# A nanobody interface with a blue copper domain

The site on this blue (type 1) copper domain-containing protein from Flavobacteriaceae asks a binder to cover exposed nonpolar side chains while accommodating the polar groups beside them.

Target sequence: MKQFQYYFRNVLIASILLLGGFGLKDNIIQEPQVHTVEIIKMKFVPQHLTVKKGDKVIWINKDYILHDVTDEKNGKWTSKPFGKGKNWSKIITHDEDYFCSLHKVMKGTIKISS

The binder is a 122-residue nanobody whose three variable loops, CDR1 to CDR3, sit on a conserved framework.

Starting sequence: QWQLVESGGGLVQAGGSLRLSCTASGFLSRIYEVGWYRQTAGNEREWVAAIFSSGSTYYADSVKGRFTISRDNAKNTVYLQMNSLKPEDTAVYYCAAGRYPGGSPGDFVVYWGQGTPVTVSS

Predicted starting complex, target first:
Amino acid sequence: MKQFQYYFRNVLIASILLLGGFGLKDNIIQEPQVHTVEIIKMKFVPQHLTVKKGDKVIWINKDYILHDVTDEKNGKWTSKPFGKGKNWSKIITHDEDYFCSLHKVMKGTIKISS
Amino acid sequence: QWQLVESGGGLVQAGGSLRLSCTASGFLSRIYEVGWYRQTAGNEREWVAAIFSSGSTYYADSVKGRFTISRDNAKNTVYLQMNSLKPEDTAVYYCAAGRYPGGSPGDFVVYWGQGTPVTVSS
């Protein structure tokens, strides 16, 4: 009777520790990172960014003049124009080449690290 | 040095129209873009409309369908036609011109006008 109750309690404690161990092991799940690109003095800063797949990039316009962030390859996405102090964001699932469609010499890249 | 002079502001009733002018003292053929901006007390300037040397035009969502930007190179003037005016359009309106004097992105220069006040009464 006492031996069985002690064994049953110990099994429950071990089960709880294993469940706690499962919770600790889910720390391998990579949290998406947030990266900032400033648009300032007619430049994307940083111009070339490396991220992991699923990360978010936020563009913040620090110029008074209007800028956008537009897909250079085939125009499949655009932020549309936004003014000073405004921002736009995108989840990155592919390598991106982008530009400001209003100031086409302004170019930037996002590369997914392997 | 480039100078920009805005004109055409004033008092108008809601639903009315105004035409703003932005006249450059220099040669407009060297201007890449002209924008209209507006500012209310205690706030930063907000973009309203832009026209590029290509002829492309852009508008803030708040003014689309009501405002039209145009350019007359012979007169060195950019216009903002403001129709169906609302009290929330009350602001000081500024024009700004951007150019590439050296052809490099780092050389882009913006010149501002002095502003013209617009009041839209209800």
């Amino acid at each position: 009777m006492k031996q069985f109750q002690y064994y049953f309690r110990n099994v429950l404690i071990a089960s709880i520790l294993l469940l706690g161990g499962f919770g600790l092991k889910d720390n391998i799940i990579q949290e998406p990172q947030v990266h900032t690109v400033e648009i300032i003095k007619m430049k994307f800063v940083p111009q070339h960014l490396t991220v992991k797949k699923g990360d978010k990039v936020i563009w913040i316009n620090k110029d008074y003049i209007l800028h956008d962030v537009t897909d250079e390859k085939n125009g499949k996405w655009t932020s549309k124009p936004f003014g000073k102090g405004k921002n736009w964001s995108k989840i990155i699932t592919h390598d991106e080449d982008y530009f400001c469609s209003l100031h086409k010499v302004m170019k930037g890249t996002i590369k997914i690290s392997s | 040095q480039w100078q920009l002079v805005e004109s055409g502001g004033g008092l108008v009733q809601a639903g009315g129209s105004l035409r703003l002018s932005c006249t450059a003292s220099g040669f407009l053929s060297r201007i890449y873009e002209v924008g209209w901006y507006r500012q209310t007390a205690g706030n930063e300037r907000e973009w309203v409309a832009a026209i590029f040397s290509s002829g492309s035009t852009y508008y803030a969502d708040s003014v689309k369908g009501r405002f039209t930007i145009s350019r007359d190179n012979a007169k060195n003037t950019v216009y903002l036609q403001m129709n169906s005016l609302k009290p929330e359009d009350t602001a000081v309106y500024y024009c700004a011109a951007g150019r590439y004097p050296g052809g490099s992105p780092g050389d882009f220069v913006v010149y501002w006008g002095q502003g013209t006040p617009v009041t839209v009464s209800s």

Target loops present M42, Y64, I65, L66, P81, L102 and V105, together with the hydrogen-bonding ring of H103 and the charge of K84. Numbering is sequential along each chain and follows no antibody scheme, and every mutation is in the binder. All structures and binding effects here are computed, and experiments would be needed to confirm them.

## CDR1 beside target L102 and H103

Trial 1 makes Y32F in the starting design, a probable wash for predicted binding. In CDR1, Y32 hydrogen-bonds to the backbone of target L102 and rests against target H103. Phenylalanine lacks the hydroxyl and gives up that bond, but its ring touches both target residues. Either the bond contributes little or the packing makes up for it. The mutation is not kept.

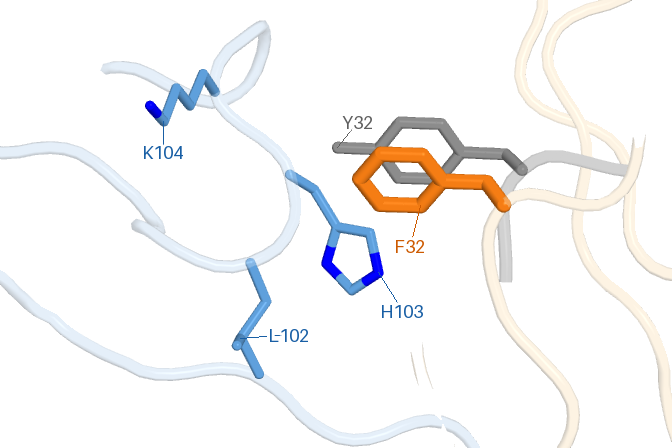
Y32F beside target L102, H103 and K104, with the old side chain in gray, the new one in orange and target residues in blue. Dashes in these pictures mark polar contacts in a single prediction; only those that persist from model to model count as bonds in the text.

Trial 2 tests Y32N, which according to the prediction leaves the binder about as good at holding the target. The shorter asparagine makes no consistent target contact, and binder V110 also loses its contact with target I65. Since both ring and hydroxyl can go with little effect, position 32 seems to carry little of the interface. The starting design remains the current lead.

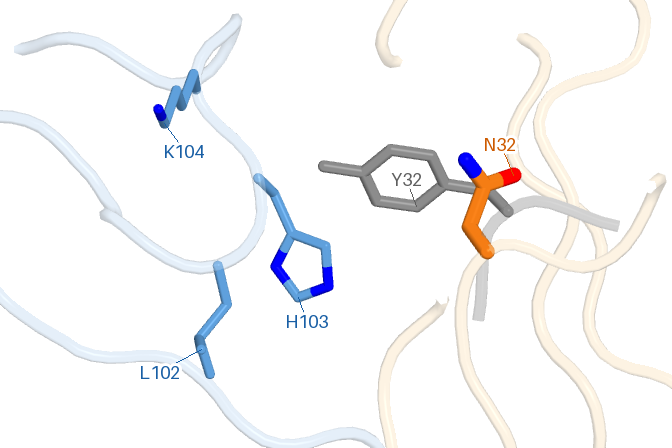
Y32N beside target L102, H103 and K104.

## CDR3 and the patch around target M42 and I65

Trial 3 introduces Y100I/P105T, and predicted affinity is lower than for the current lead. In CDR3, Y100 lies against target M42 and V105, and P105 also meets target V105. Neither replacement keeps a stable contact, and binder E33 stops packing against target H103. Lost nonpolar coverage, or a looser loop without the proline ring, could explain the decline, but the two mutations cannot be separated. Both are discarded.

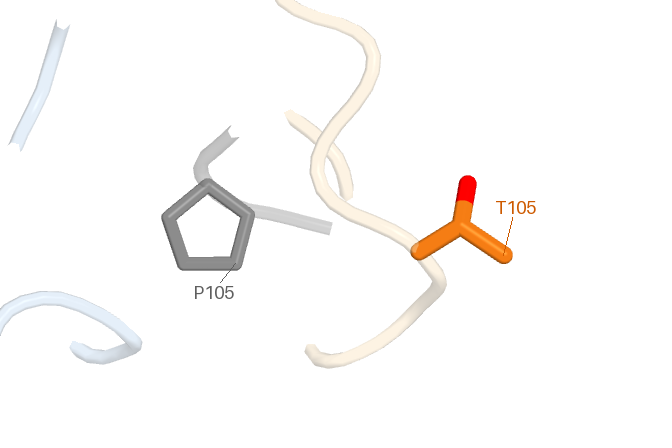
P105T, with the old binder laid onto the new pose and no target residue near enough to be drawn.

In trial 4, the model says that Y100F/F108S greatly weakens the interface. Binder F108 covers target M42 and I65 in the current lead, whereas the variant has no reliable bound arrangement from which to read contacts. Y100F removes only a hydroxyl, while F108S trades a whole ring for a small polar group. The latter is the more natural suspect on this greasy patch, though the trial does not isolate it. Neither is kept.

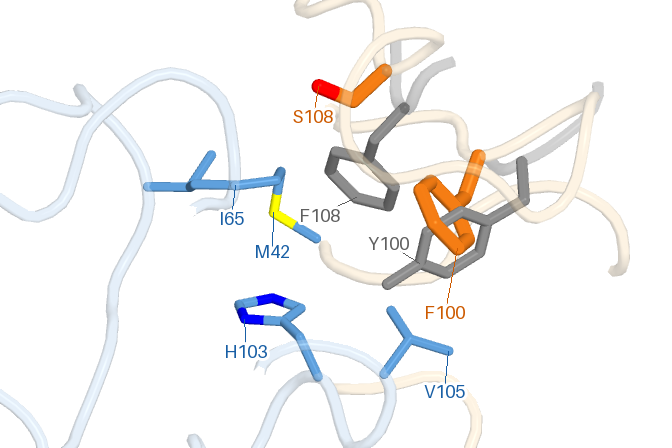
Y100F/F108S with target M42, I65, H103 and V105.

In trial 5, P105F/F108H appears to impair modelled binding. A bulky ring replaces the compact proline next to target V105, and a smaller, more polar ring replaces the phenylalanine over target M42 and I65. Either change might disturb the fit of CDR3, but the variant's placement is too uncertain to show how. The current lead is unchanged.

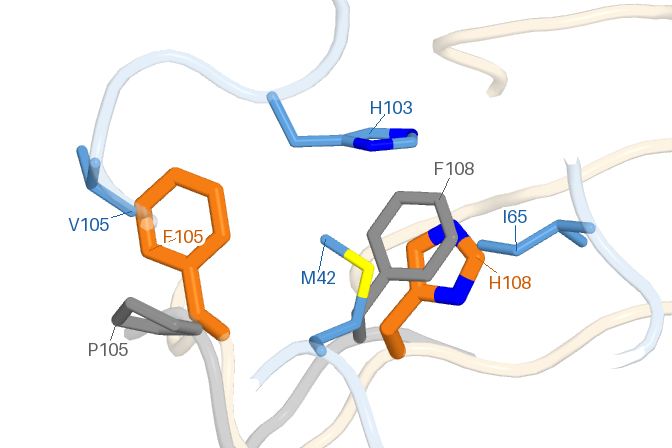
P105F/F108H with target M42, I65, H103 and V105.

Trial 6 makes V110D, a probable large impairment of predicted binding. Binder V110 in CDR3 sits against target I65, a pairing of two branched hydrocarbon side chains. No dependable pose emerges with aspartate. A plausible reason is the cost of stripping water from a carboxylate beside a nonpolar residue that cannot compensate its charge. Valine stays.

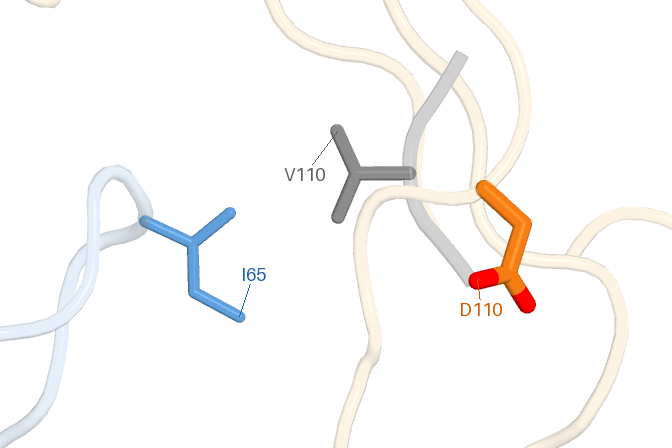
V110D beside target I65.

Trial 7 tests F52W/F108L, which is predicted to make the binder much worse at holding the target. F52 in CDR2 contacts target L102, and tryptophan needs more room there. Leucine at binder position 108 stays nonpolar but lacks the flat face that covers target M42 and I65. The model cannot place this variant with confidence, so crowding and lost coverage both remain possible. The pair is dropped.

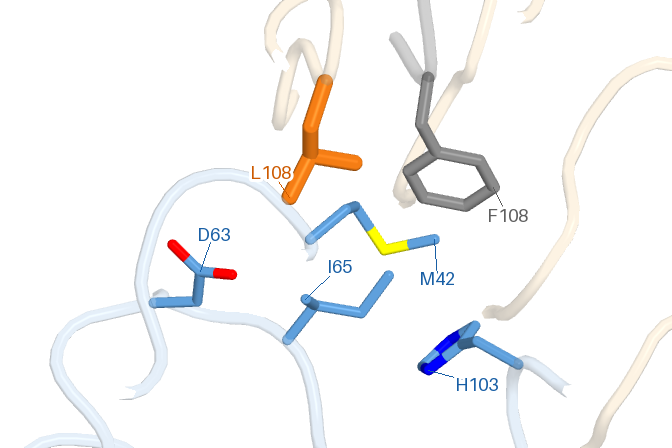
F108L with target M42, D63, I65 and H103.

Trial 8 introduces F108Y, and computed affinity is higher than for the current lead. Tyrosine preserves the contacts with target M42 and I65 and also reaches target H103. Elsewhere, binder Y58 gains a contact with target L66. A ring with a polar tip seems suited to a spot where nonpolar surface borders a histidine, although no hydrogen bond from the new hydroxyl is seen. F108Y is carried forward into the current lead.

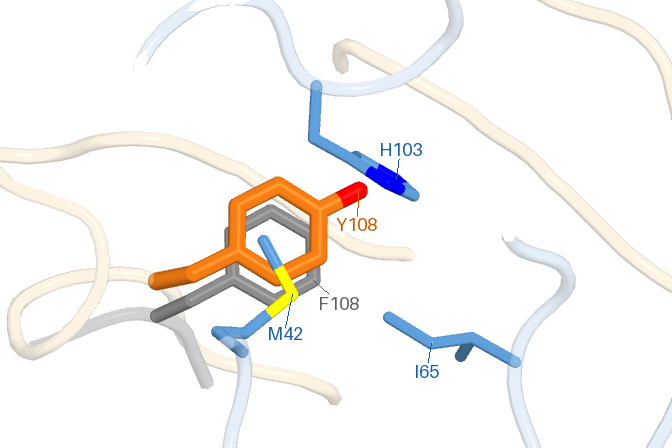
F108Y with target M42, I65 and H103.

## The three CDRs around target L102, H103 and V105

In trial 9, the model indicates that E33Q/P105F sharply weakens the interface. In the current lead, E33 of CDR1 hydrogen-bonds to target H103, and binder P105 nestles against target M42 and V105. The pair removes a negative charge and swaps a loop-constraining residue for a large ring. The resulting pose is unreliable, so neither mutation can be singled out, and neither is retained.

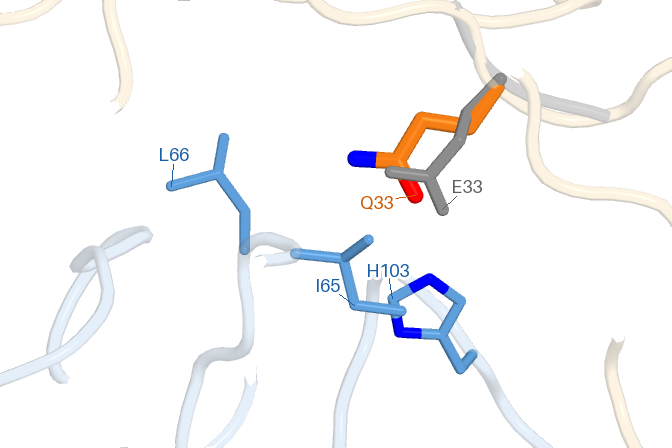
E33Q with target I65, L66 and H103, the variant laid onto the earlier design's pose.

In trial 10, Y58S/P105L appears to impair predicted binding severely. Y58 in CDR2 spans target L66, P81 and L102, a nonpolar surface that serine is probably too small to cover. Leucine at binder position 105 keeps a hydrocarbon side chain but releases the backbone constraint of proline. No trustworthy complex is available to distinguish these effects, and the current lead stands.

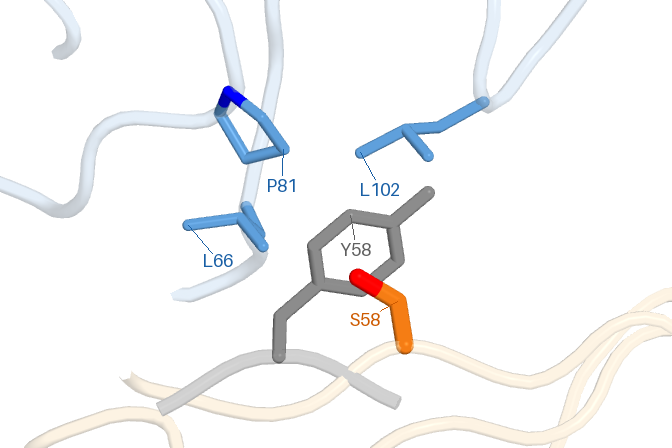
Y58S with target L66, P81 and L102.

Trial 11 makes Y58R/G103E, and the computed outcome is a probable large impairment. Arginine only grazes target P81 and L102 and loses the tyrosine's contact with target L66. Binder position 103, in CDR3, has only marginal contact with target V105 as either glycine or glutamate. The contacts suggest that a flexible, charged side chain substitutes poorly for the ring at 58, but a cost from G103E cannot be excluded. Both are set aside.

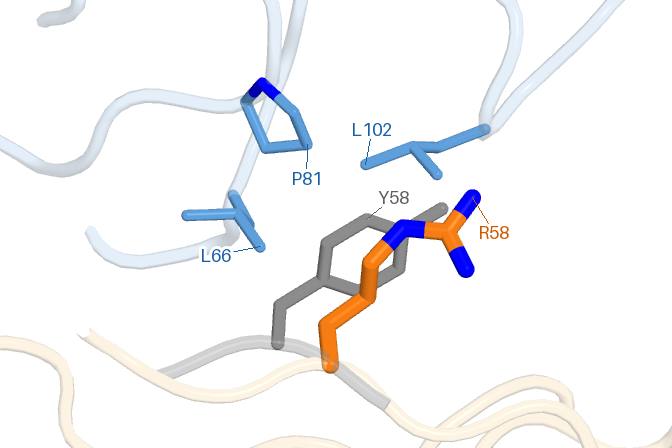
Y58R with target L66, P81 and L102.

Trial 12 tests E33Y/Y108L, which according to the prediction leaves the binder far worse at holding the target. Both positions engage target H103 in the current lead, E33 through a hydrogen bond and Y108 through packing that extends over target M42 and I65. Replacing the acid with a bulky ring while removing the ring at 108 may dismantle this arrangement, although the new contacts are too uncertain to interpret. The pair is not adopted.

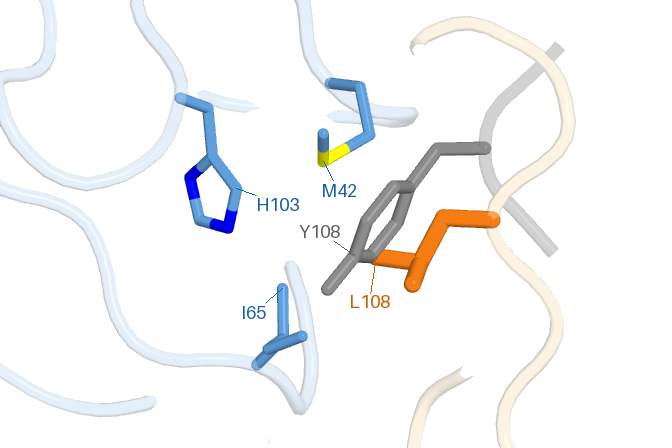
Y108L with target M42, I65 and H103.

Trial 13 introduces Y100R/G103S, and expected affinity is higher than for the current lead. Arginine gives up the tyrosine's contacts with target M42 and V105 and finds no lasting partner. Serine, like the glycine before it, merely brushes target V105, and binder Y32 loses its contact with target H103. These contacts do not explain the gain. A change in the preferred shape of CDR3 is conceivable, but neither mutation can be credited alone. Both join F108Y in the current lead.

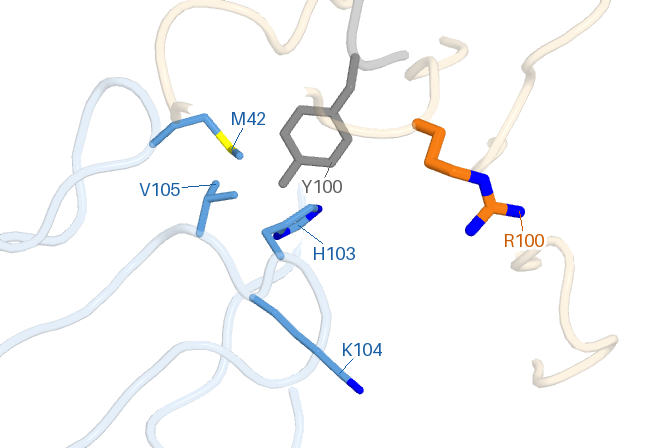
Y100R with target M42, H103, K104 and V105.

## Binder positions 33 and 108 at target H103

In trial 14, the model says that the reversion Y108F greatly weakens the interface. Tyrosine touches target M42, I65 and H103, while phenylalanine here keeps only M42, and binder V110 also parts from target I65. Binder Y32 regains target H103, and binder E33 picks up packing with target I65 and a hydrogen bond to the backbone of target L66, but these apparently do not compensate. Together with trial 8, this suggests that the hydroxyl helps seat CDR3 across the patch in both backgrounds. Y108 stays.

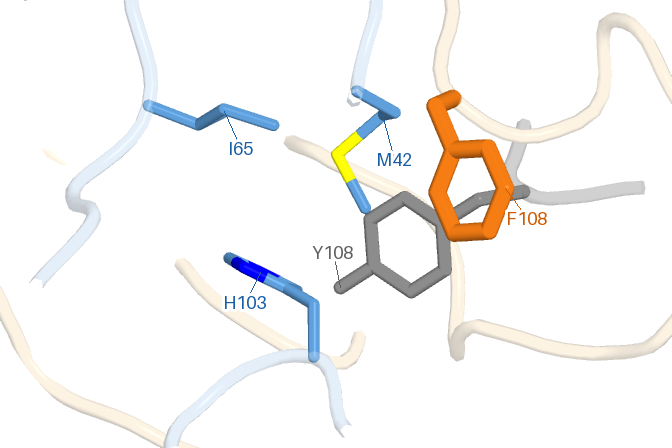
Y108F with target M42, I65 and H103.

In trial 15, E33Q/Y108F appears to impair modelled binding heavily. In the current lead, binder E33 both hydrogen-bonds to and lies against target H103, which binder Y108 also touches. The variant has no well-defined pose. Because Y108F alone already carries a large penalty, this pair says little about E33Q itself. Neither is kept.

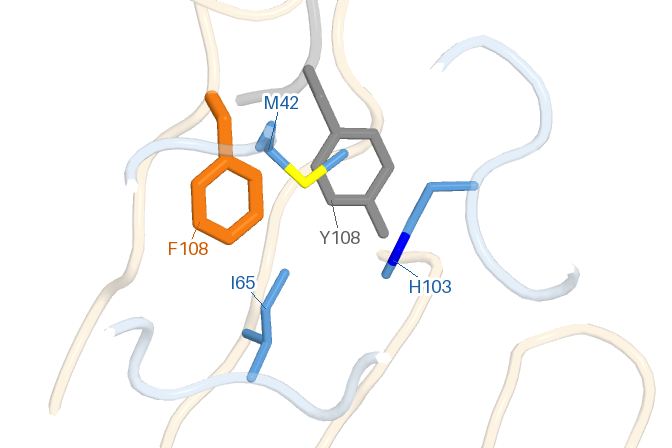
Y108F, one mutation of the pair, with target M42, I65 and H103.

Trial 16 makes E33Q alone, a probable large impairment of predicted binding. Glutamine loses the hydrogen bond and packing with target H103, and instead touches target I65 and bonds to the backbone of target L66. The binder shifts. Its framework Y37 now bonds to the backbone of target Y64, and its W47 meets target F82 and G83. Meanwhile, in CDR3, P105 leaves target M42, Y108 leaves target H103 and V110 leaves target I65. Glutamine is nearly the size of glutamate, so the carboxylate's charge or hydrogen-bonding pattern probably holds the binder in register. E33 is retained.

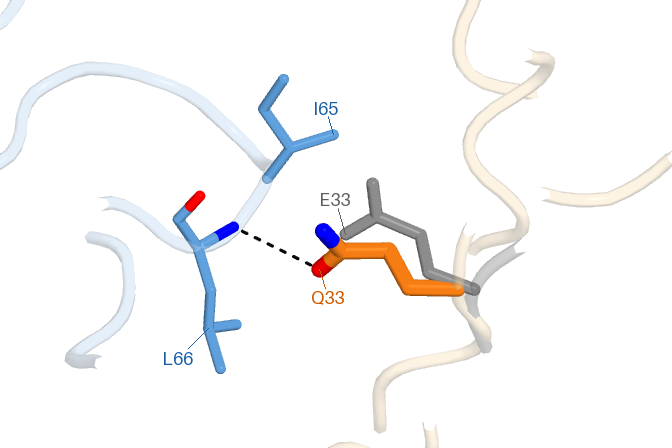
E33Q with target I65 and L66, the old binder laid onto the new pose.

## The interface as a whole

The best design overall is F108Y/Y100R/G103S, which is predicted to bind far better than the starting design.

Final sequence: QWQLVESGGGLVQAGGSLRLSCTASGFLSRIYEVGWYRQTAGNEREWVAAIFSSGSTYYADSVKGRFTISRDNAKNTVYLQMNSLKPEDTAVYYCAAGRRPGSSPGDYVVYWGQGTPVTVSS

Its interface is modelled with moderate confidence and extends beyond the CDRs. Framework residues Y37, R45 and W112 gather around target Y64, framework W47 meets target L66, and framework E44 forms a salt bridge with target K84. None of these binder positions is mutated in the trials, so their importance is untested.

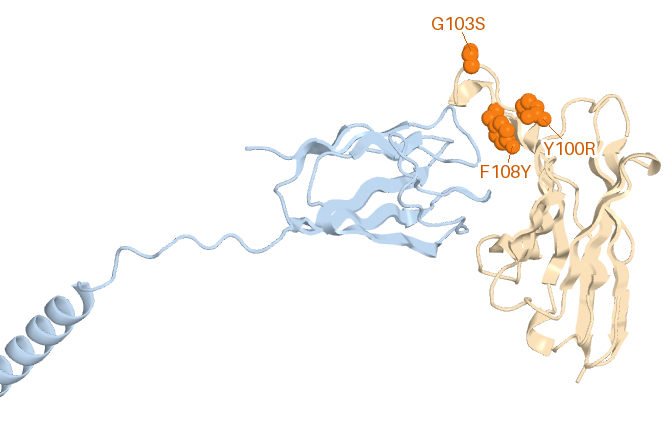
The whole final complex, with the target in pale blue, the binder in pale orange and the side chains that differ from the start as orange spheres.

The predictions favor a binder that pairs specific polar chemistry at target H103 with nonpolar coverage around it. Single mutations give the clearest evidence: glutamate at binder position 33 to hydrogen-bond with that histidine, tyrosine at 108 to span target M42, I65 and H103, and a nonpolar residue such as valine at 110 against target I65. Paired mutations give weaker support for keeping binder P105 against target M42 and V105, binder Y58 over target L66 and P81, and binder F52 against target L102. Binder position 32 is tolerant, and R100 with S103 is favored as a pair despite little direct contact.

The predictions disfavor neutralizing binder E33, removing the hydroxyl or ring of binder Y108, and placing an acid at binder position 110. They also warn against trading the contacts at target H103 and I65 for new ones elsewhere.